# Shaping a nanobody against pyridine nucleotide-disulfide oxidoreductase

The target is a pyridine nucleotide-disulfide oxidoreductase from Actinomycetes.

Target sequence: MTVKGSDLRDLLASSLPDPTLVLVEGRVEVVQVDDLDTDAYRGALLLVSRQELLGRGVREDSTDHELEQQAAAVSTAVNELGG

Starting nanobody, numbered sequentially along the chain: QVQLVESGGGLVQPGGSLRLSCAASGFRFGFNSMNWVRQPPGKGLEWVSGITPIGLLKTYADSVEGRFTIIRDNDKKMVYLQMTSLKTEDTAVYYCAKDKNYAGGNFGNLDYFESEGQGTQVTVSS

This is the structural model for those sequences.
Amino acid sequence: MTVKGSDLRDLLASSLPDPTLVLVEGRVEVVQVDDLDTDAYRGALLLVSRQELLGRGVREDSTDHELEQQAAAVSTAVNELGG
Amino acid sequence: QVQLVESGGGLVQPGGSLRLSCAASGFRFGFNSMNWVRQPPGKGLEWVSGITPIGLLKTYADSVEGRFTIIRDNDKKMVYLQMTSLKTEDTAVYYCAKDKNYAGGNFGNLDYFESEGQGTQVTVSS
């Protein structure tokens, strides 16, 4: 599974409160944190929050290239968690 | 329901190394940032280190940066603190703590952490 720079752009641009990027049923989605305990996200994997990305130095105006690098880091971290 | 069980503490000489472990259960481990906090003798709690749900961000108090490494293993529901170059000032009871909210990111703010364990004693002495 591969997280794309566009997924991070969507996360950064989200109007949801406390948005998080999750993997659920093979899809990468942006979800507000308060919905993570609902049935729709019971099997979800939490990848990264917008707050975490900002804490890593990513900005809302980061270039597409910078976001592609961050997406690769996310994808690598997920693969290393359980292979 | 939430359980955090720390282990791996002991007596070590200055300059030595220890690895602390924290076994977690009773919550969705992969959804929470995890933290180490410590209580030196006769003092209050101080935050030591934190790690985000998939390990993308690891943060450290200035006093331990470069010497301690936080690690998580989500398959085993474990958090570790690898300590090197230990100093007498590192003597404390060490606790594992989770952020109260999913995702986390409140590193350094003890009001947002939850600890259920008894801690593990680290003593650095000649």

All structures and binding outcomes here are computed predictions, not measurements.

## Target loops and helices around Asp37, Glu52 and Ala77

Problem: Would Arg28Trp make the nanobody's predicted binding worse or better?

Solution: Far worse, so the starting design remains the running best. Binder Arg28 forms a salt bridge with target Asp37 and hydrogen bonds to the backbone of target Leu36, Tyr41 and Arg42. Tryptophan, uncharged and with one side-chain donor, probably cannot sustain that network, and the mutant has no reliable placement.

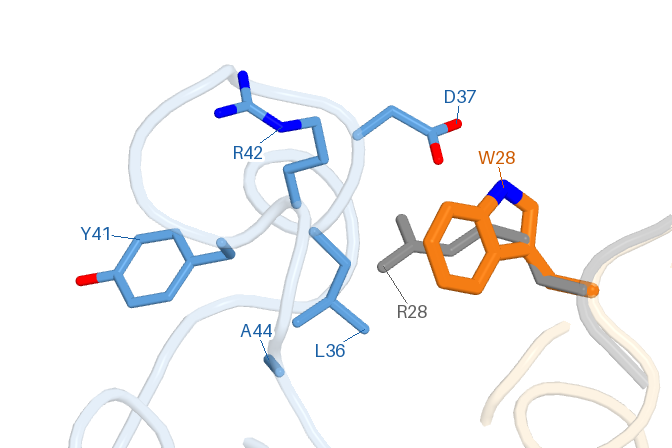
Arg28Trp laid onto the earlier pose, with the old side chain gray, the new one orange and target Leu36, Asp37, Tyr41, Arg42 and Ala44 blue. These views use one predicted model apiece and draw its polar contacts as dashes; a bond that most other predictions lack is treated as absent in the text.

Problem: Is Leu56Asn predicted to improve on the running best?

Solution: No, it is a large step backward. Binder Leu56 lies against target Val48, Glu52, Arg56, Ala73, Val74 and Ala77, a largely helical surface. With asparagine the binding mode becomes uncertain, plausibly because a polar amide suits these valines and alanines poorly.

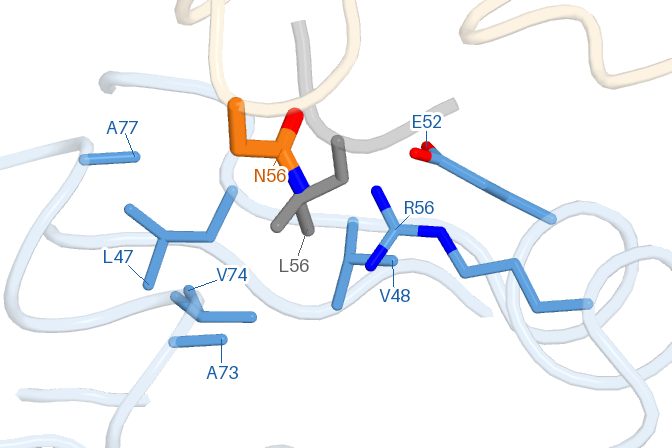
Leu56Asn among target Val48, Glu52, Arg56, Ala73, Val74 and Ala77.

Problem: In modelled binding, is Tyr102Phe an improvement or a regression?

Solution: A regression. Binder Tyr102 rests against target Val33, Leu36 and Asp37 and hydrogen bonds to that aspartate. Phenylalanine loses the bond and the Val33 contact, and binder Arg28 loses its salt bridge. The hydroxyl therefore seems to help organize both binder residues around target Asp37.

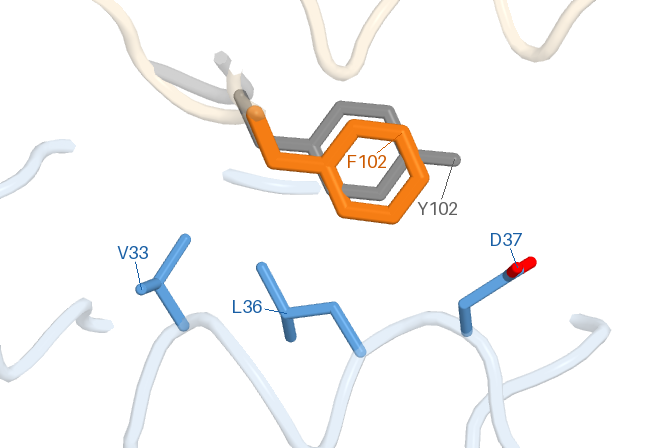
Tyr102Phe beside target Val33, Leu36 and Asp37.

Problem: If the binder carried Tyr102Gly, would its predicted binding get stronger?

Solution: No, it would weaken greatly. Glycine removes both the ring that meets target Val33 and Leu36 and the hydroxyl that bonds to target Asp37. No dependable complex emerges, and added backbone flexibility may contribute.

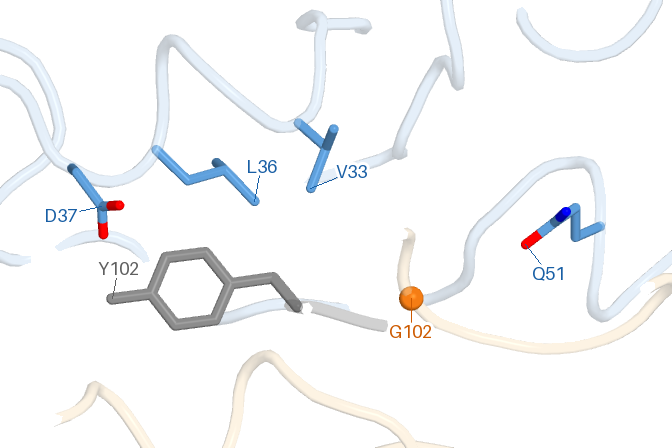
Tyr102Gly with target Val33, Leu36, Asp37 and Gln51.

Problem: What is the computed binding outcome of Arg28Tyr?

Solution: Severely impaired binding. Tyrosine leans on target Arg42 but makes neither arginine's backbone hydrogen bonds nor its salt bridge, and binder Phe31 loses contact with target Leu46. As with tryptophan, an aromatic ring appears a poor substitute for a charged group with several donors.

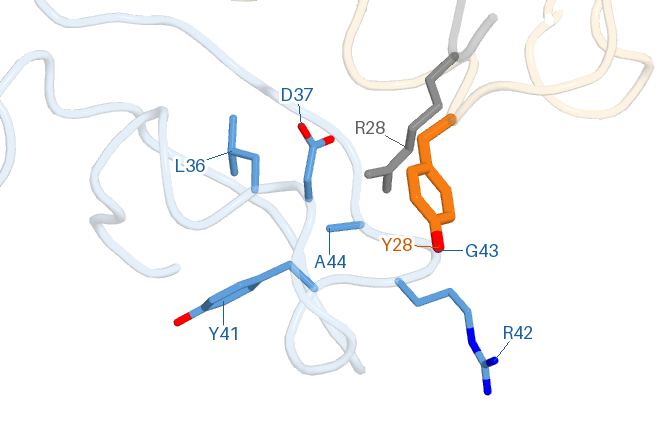
Arg28Tyr near target Leu36, Asp37, Tyr41 and Arg42.

Problem: Would Ile54Asp be expected to make binding worse or better?

Solution: Much worse. Binder Ile54 nestles against target Leu47 on a strand and target Ala77 and Leu81 on a helix. The mutant cannot be placed with confidence, probably because burying a charge among these nonpolar side chains is costly.

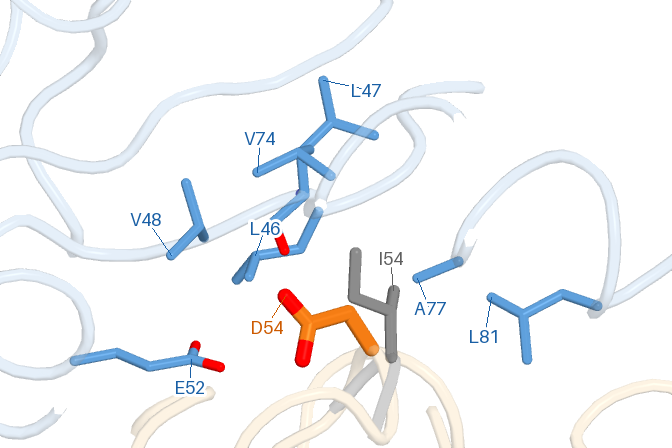
Ile54Asp laid onto the earlier pose, near target Leu47, Ala77 and Leu81.

Problem: Is Thr52Val a predicted improvement on the running best?

Solution: No, it is a major step backward. Binder Thr52 both touches and hydrogen bonds to target Glu52, whereas the mutant has no convincing binding mode. Valine is nearly the same size but has a methyl in place of the hydroxyl, which suggests that the hydrogen bond matters.

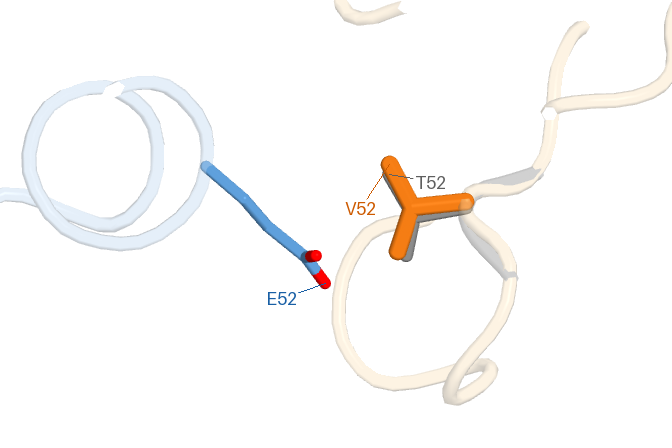
Thr52Val laid onto the earlier pose, beside target Glu52.

## The target surface around Leu36 and Leu46

Problem: In predicted binding, is Ala103Gly an improvement or a regression?

Solution: Neither; it performs on par and is not kept. Binder Ala103 only grazes target Thr20, Leu46 and Ser49, and glycine sits just as lightly by target Leu46, Ser49 and Glu52. The methyl group seems to contribute little in this design.

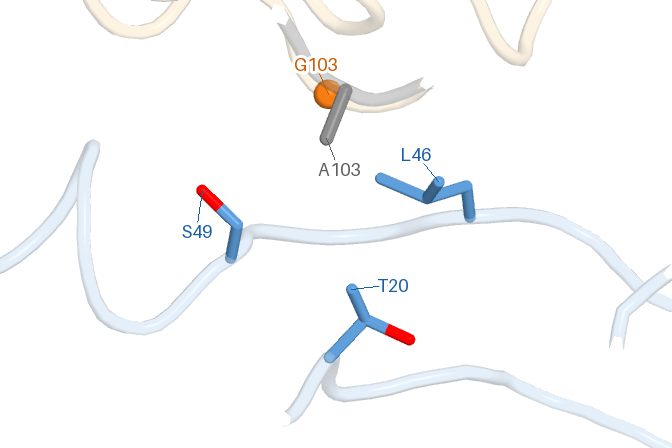
Ala103Gly near target Thr20, Leu46 and Ser49.

Problem: With Tyr102Pro, would modelled binding get stronger?

Solution: No, it would weaken instead. Proline keeps no consistent contact with the target, so tyrosine's hold on target Val33, Leu36 and Asp37 is gone. Its small ring probably lacks the reach, and it has no hydrogen bond donor.

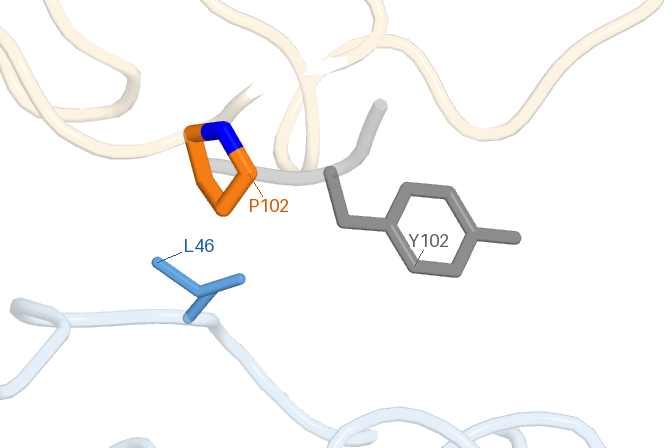
Tyr102Pro and target Leu46, with the old binder laid onto the new pose.

Problem: What binding outcome is predicted for Tyr102Asn?

Solution: Impaired binding. Asparagine can donate hydrogen bonds but makes no lasting target contact, perhaps being too short to reach target Asp37 as tyrosine does. The contacts do not explain why it and proline cost less than glycine.

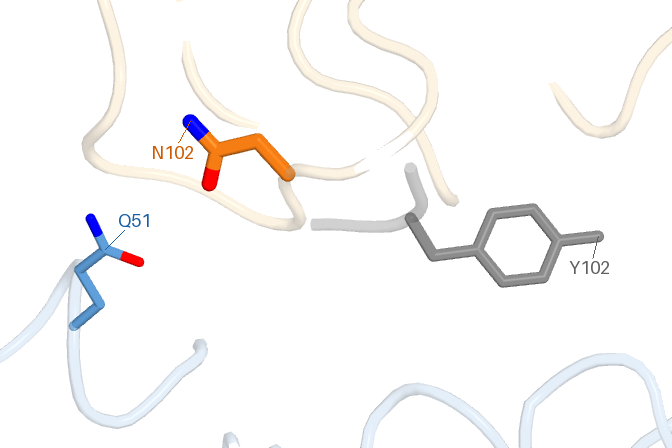
Tyr102Asn and target Gln51, with the old binder laid onto the new pose.

Problem: Would Phe31Met make computed binding worse or better?

Solution: Neither, and the starting design remains the running best. Methionine covers the same target residues as binder Phe31: Leu36, Ala44, Leu45 and Leu46. Elsewhere, binder Ala103 gains a backbone hydrogen bond to target Ser49, while binder Leu56 loses contact with target Ala77. Either large nonpolar side chain seems adequate.

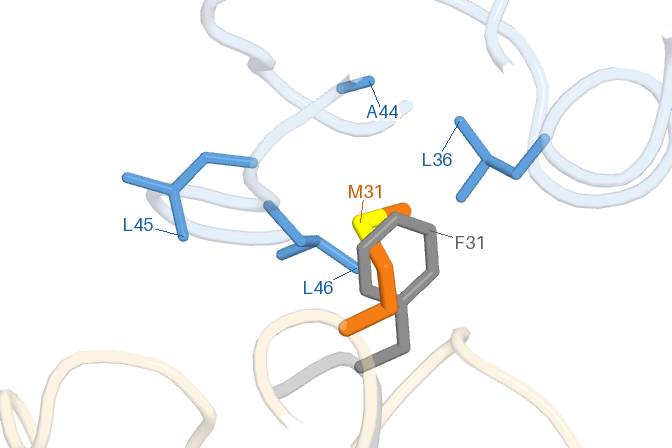
Phe31Met against target Leu36, Ala44, Leu45 and Leu46.

## The binder's third complementarity-determining loop

Problem: Is Gly105Val predicted to improve on the running best?

Solution: Yes, it is an improvement, and this mutant becomes the running best. Binder Gly105 merely brushes target Gln51, whereas valine settles against both Gln51 and Glu52 on a target helix. Binder Ala103 also comes to rest on target Leu46. Valine probably helps by covering the carbon portions of those polar side chains, and may steady the loop.

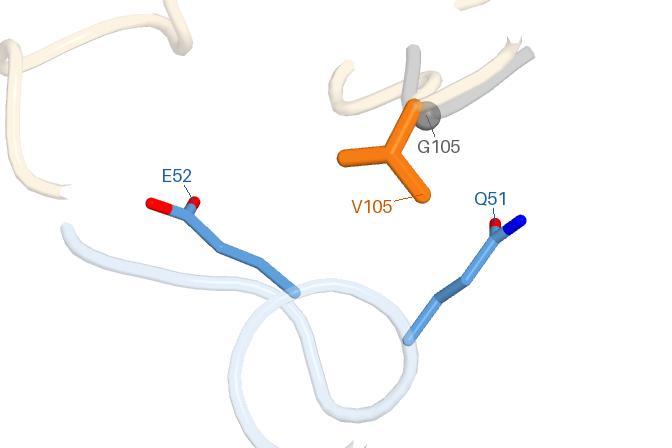
Gly105Val beside target Gln51 and Glu52.

Problem: Is Ala103Asp a predicted improvement or a regression over the running best, which now carries Val105?

Solution: A large regression. Aspartate gives up alanine's contact with target Leu46 and only skims target Gln51. Binder Phe31 picks up target Leu45, evidently without compensating. A carboxylate is likely ill suited to a spot beside leucine.

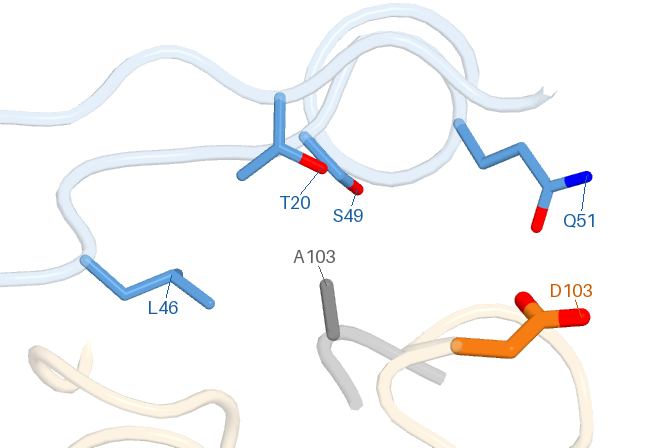
Ala103Asp near target Thr20, Leu46, Ser49 and Gln51.

Problem: If the binder carried Val105Pro, would its predicted binding strengthen?

Solution: No, it would weaken. Proline meets target Gln51 and Glu52 as valine does, and even adds a backbone hydrogen bond with that glutamine. These contacts do not account for the loss, though proline's restricted backbone might.

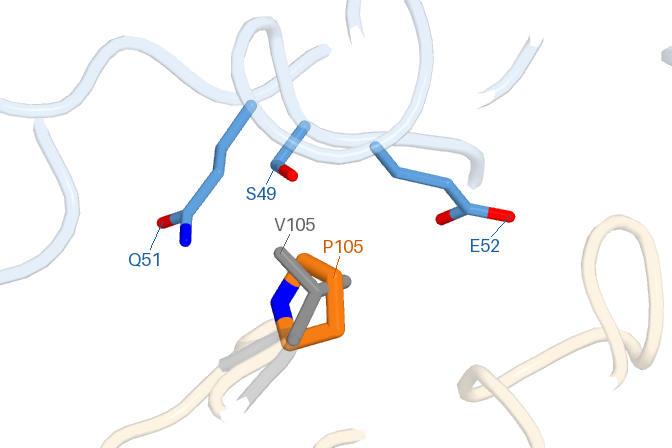
Val105Pro beside target Ser49, Gln51 and Glu52.

Problem: What is the modelled binding outcome of Tyr102Arg?

Solution: Greatly impaired binding. The new arginine forms a salt bridge with target Asp37 but loses tyrosine's packing against target Val33 and Leu36. Binder Arg28 loses its own bridge to that aspartate while gaining a hydrogen bond to the backbone of target Ala44. The two arginines may be competing for one carboxylate.

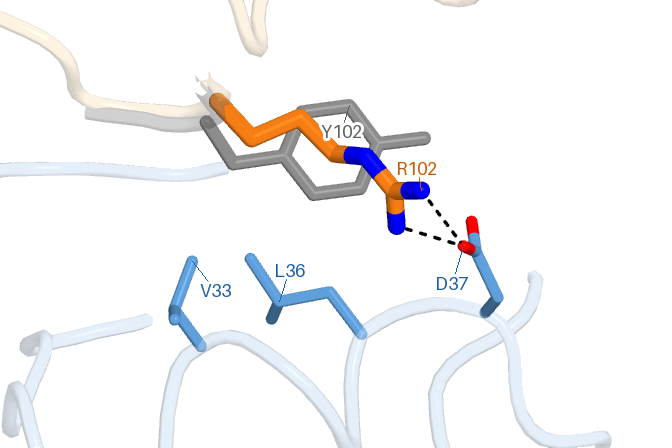
Tyr102Arg beside target Val33, Leu36 and Asp37.

## The target's Glu52 helix and neighbouring strand

Problem: Would Leu57Trp make predicted binding worse or better?

Solution: Better, and Trp57 joins Val105 in the running best. Binder Leu57 hardly reaches target Glu52 and Arg56, whereas tryptophan lies across both and target Gly55. That glycine has no side chain and plausibly leaves room on the helix for a broad ring. The gain comes even though binder Leu56 loses its packing and backbone hydrogen bond with target Arg56.

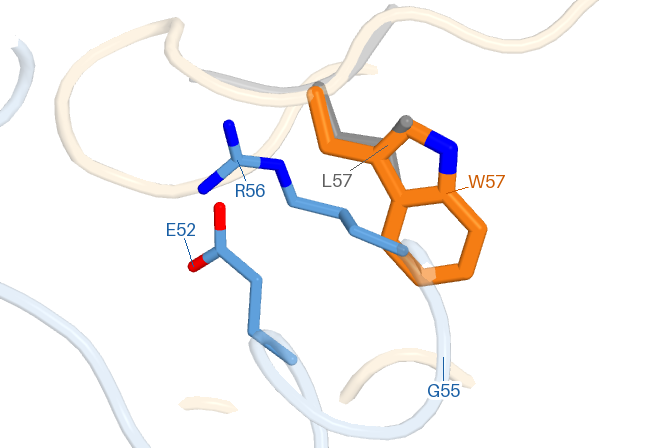
Leu57Trp against target Glu52, Gly55 and Arg56.

Problem: Is Val105Asn expected to improve on the running best?

Solution: No, it is a step backward. Valine's close fit against target Gln51 and Glu52 dwindles to a glancing touch with asparagine. Although both target residues are polar, this spot appears to prefer a branched nonpolar side chain to an amide.

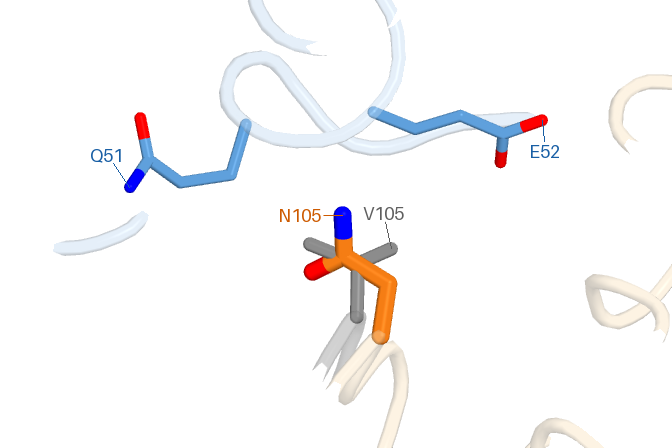
Val105Asn beside target Gln51 and Glu52.

Problem: In computed binding, is Pro53Thr an improvement or a regression?

Solution: Neither; it is roughly equal, so binder Pro53 stays. Threonine preserves proline's contact with target Leu46 and adds a hydrogen bond to the backbone of target Leu47. Losing proline's rigidity may offset the new bond.

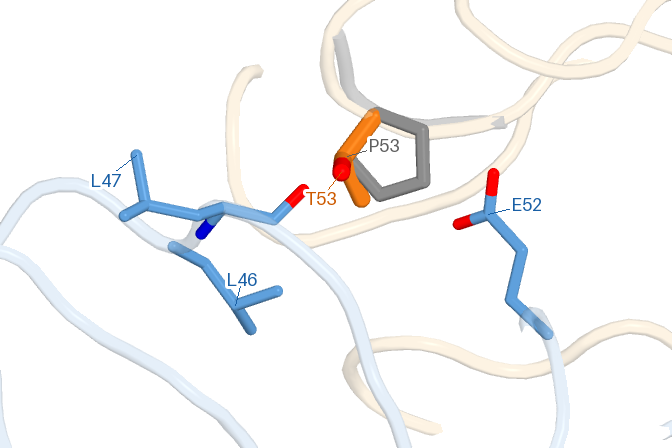
Pro53Thr near target Leu46, Leu47 and Glu52.

Problem: With Ile54Asn, would predicted binding get stronger?

Solution: No, it would weaken sharply. Isoleucine's fit against target Leu47, Ala77 and Leu81 gives way to an uncertain binding mode. Neutral asparagine fares badly just as aspartate does, suggesting that this patch needs nonpolar bulk and that charge is not the only obstacle.

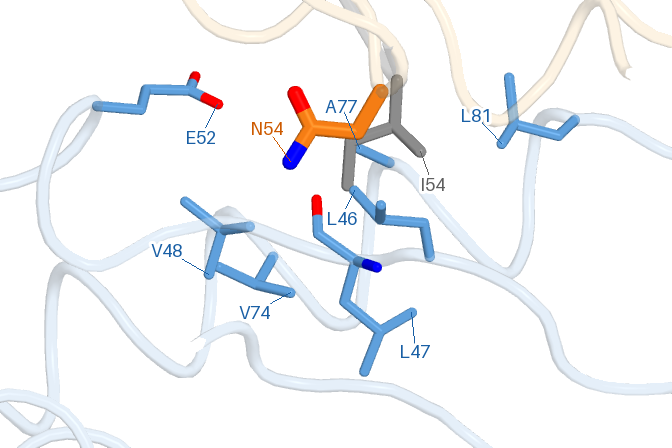
Ile54Asn laid onto the earlier pose, near target Leu47, Ala77 and Leu81.

## The interface as a whole

The best design overall is Gly105Val/Leu57Trp. It is predicted to bind far better than the starting nanobody, with a confidently modelled interface.

Final sequence: QVQLVESGGGLVQPGGSLRLSCAASGFRFGFNSMNWVRQPPGKGLEWVSGITPIGLWKTYADSVEGRFTIIRDNDKKMVYLQMTSLKTEDTAVYYCAKDKNYAGVNFGNLDYFESEGQGTQVTVSS

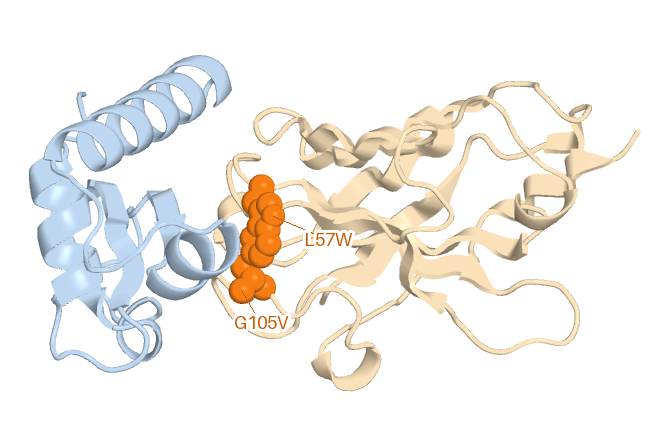
The final complex, with the target pale blue, the binder pale orange and the Gly105Val/Leu57Trp side chains as orange spheres.

The predictions favor three polar anchors on the binder: Arg28 for target Asp37 and the nearby backbone, Tyr102 for target Leu36 and Asp37, and Thr52 for target Glu52. They also favor nonpolar binder residues at Ile54 and Leu56, facing the target helix around Ala77, and at position 31, where phenylalanine or methionine covers target Leu36, Ala44 and Leu46. Binder position 53 accepts proline or threonine, and position 103 suits a small uncharged residue. Both gains come from turning light touches into packing along the target's Glu52 helix, through binder Trp57 and Val105.

The predictions disfavor aromatic replacements at binder position 28, valine at 52, aspartate at 54 or 103, asparagine at 54, 56 or 105, proline at 105, and every replacement tried for Tyr102. An added hydrogen bond or salt bridge does not by itself improve predicted binding, especially when an existing anchor is disturbed.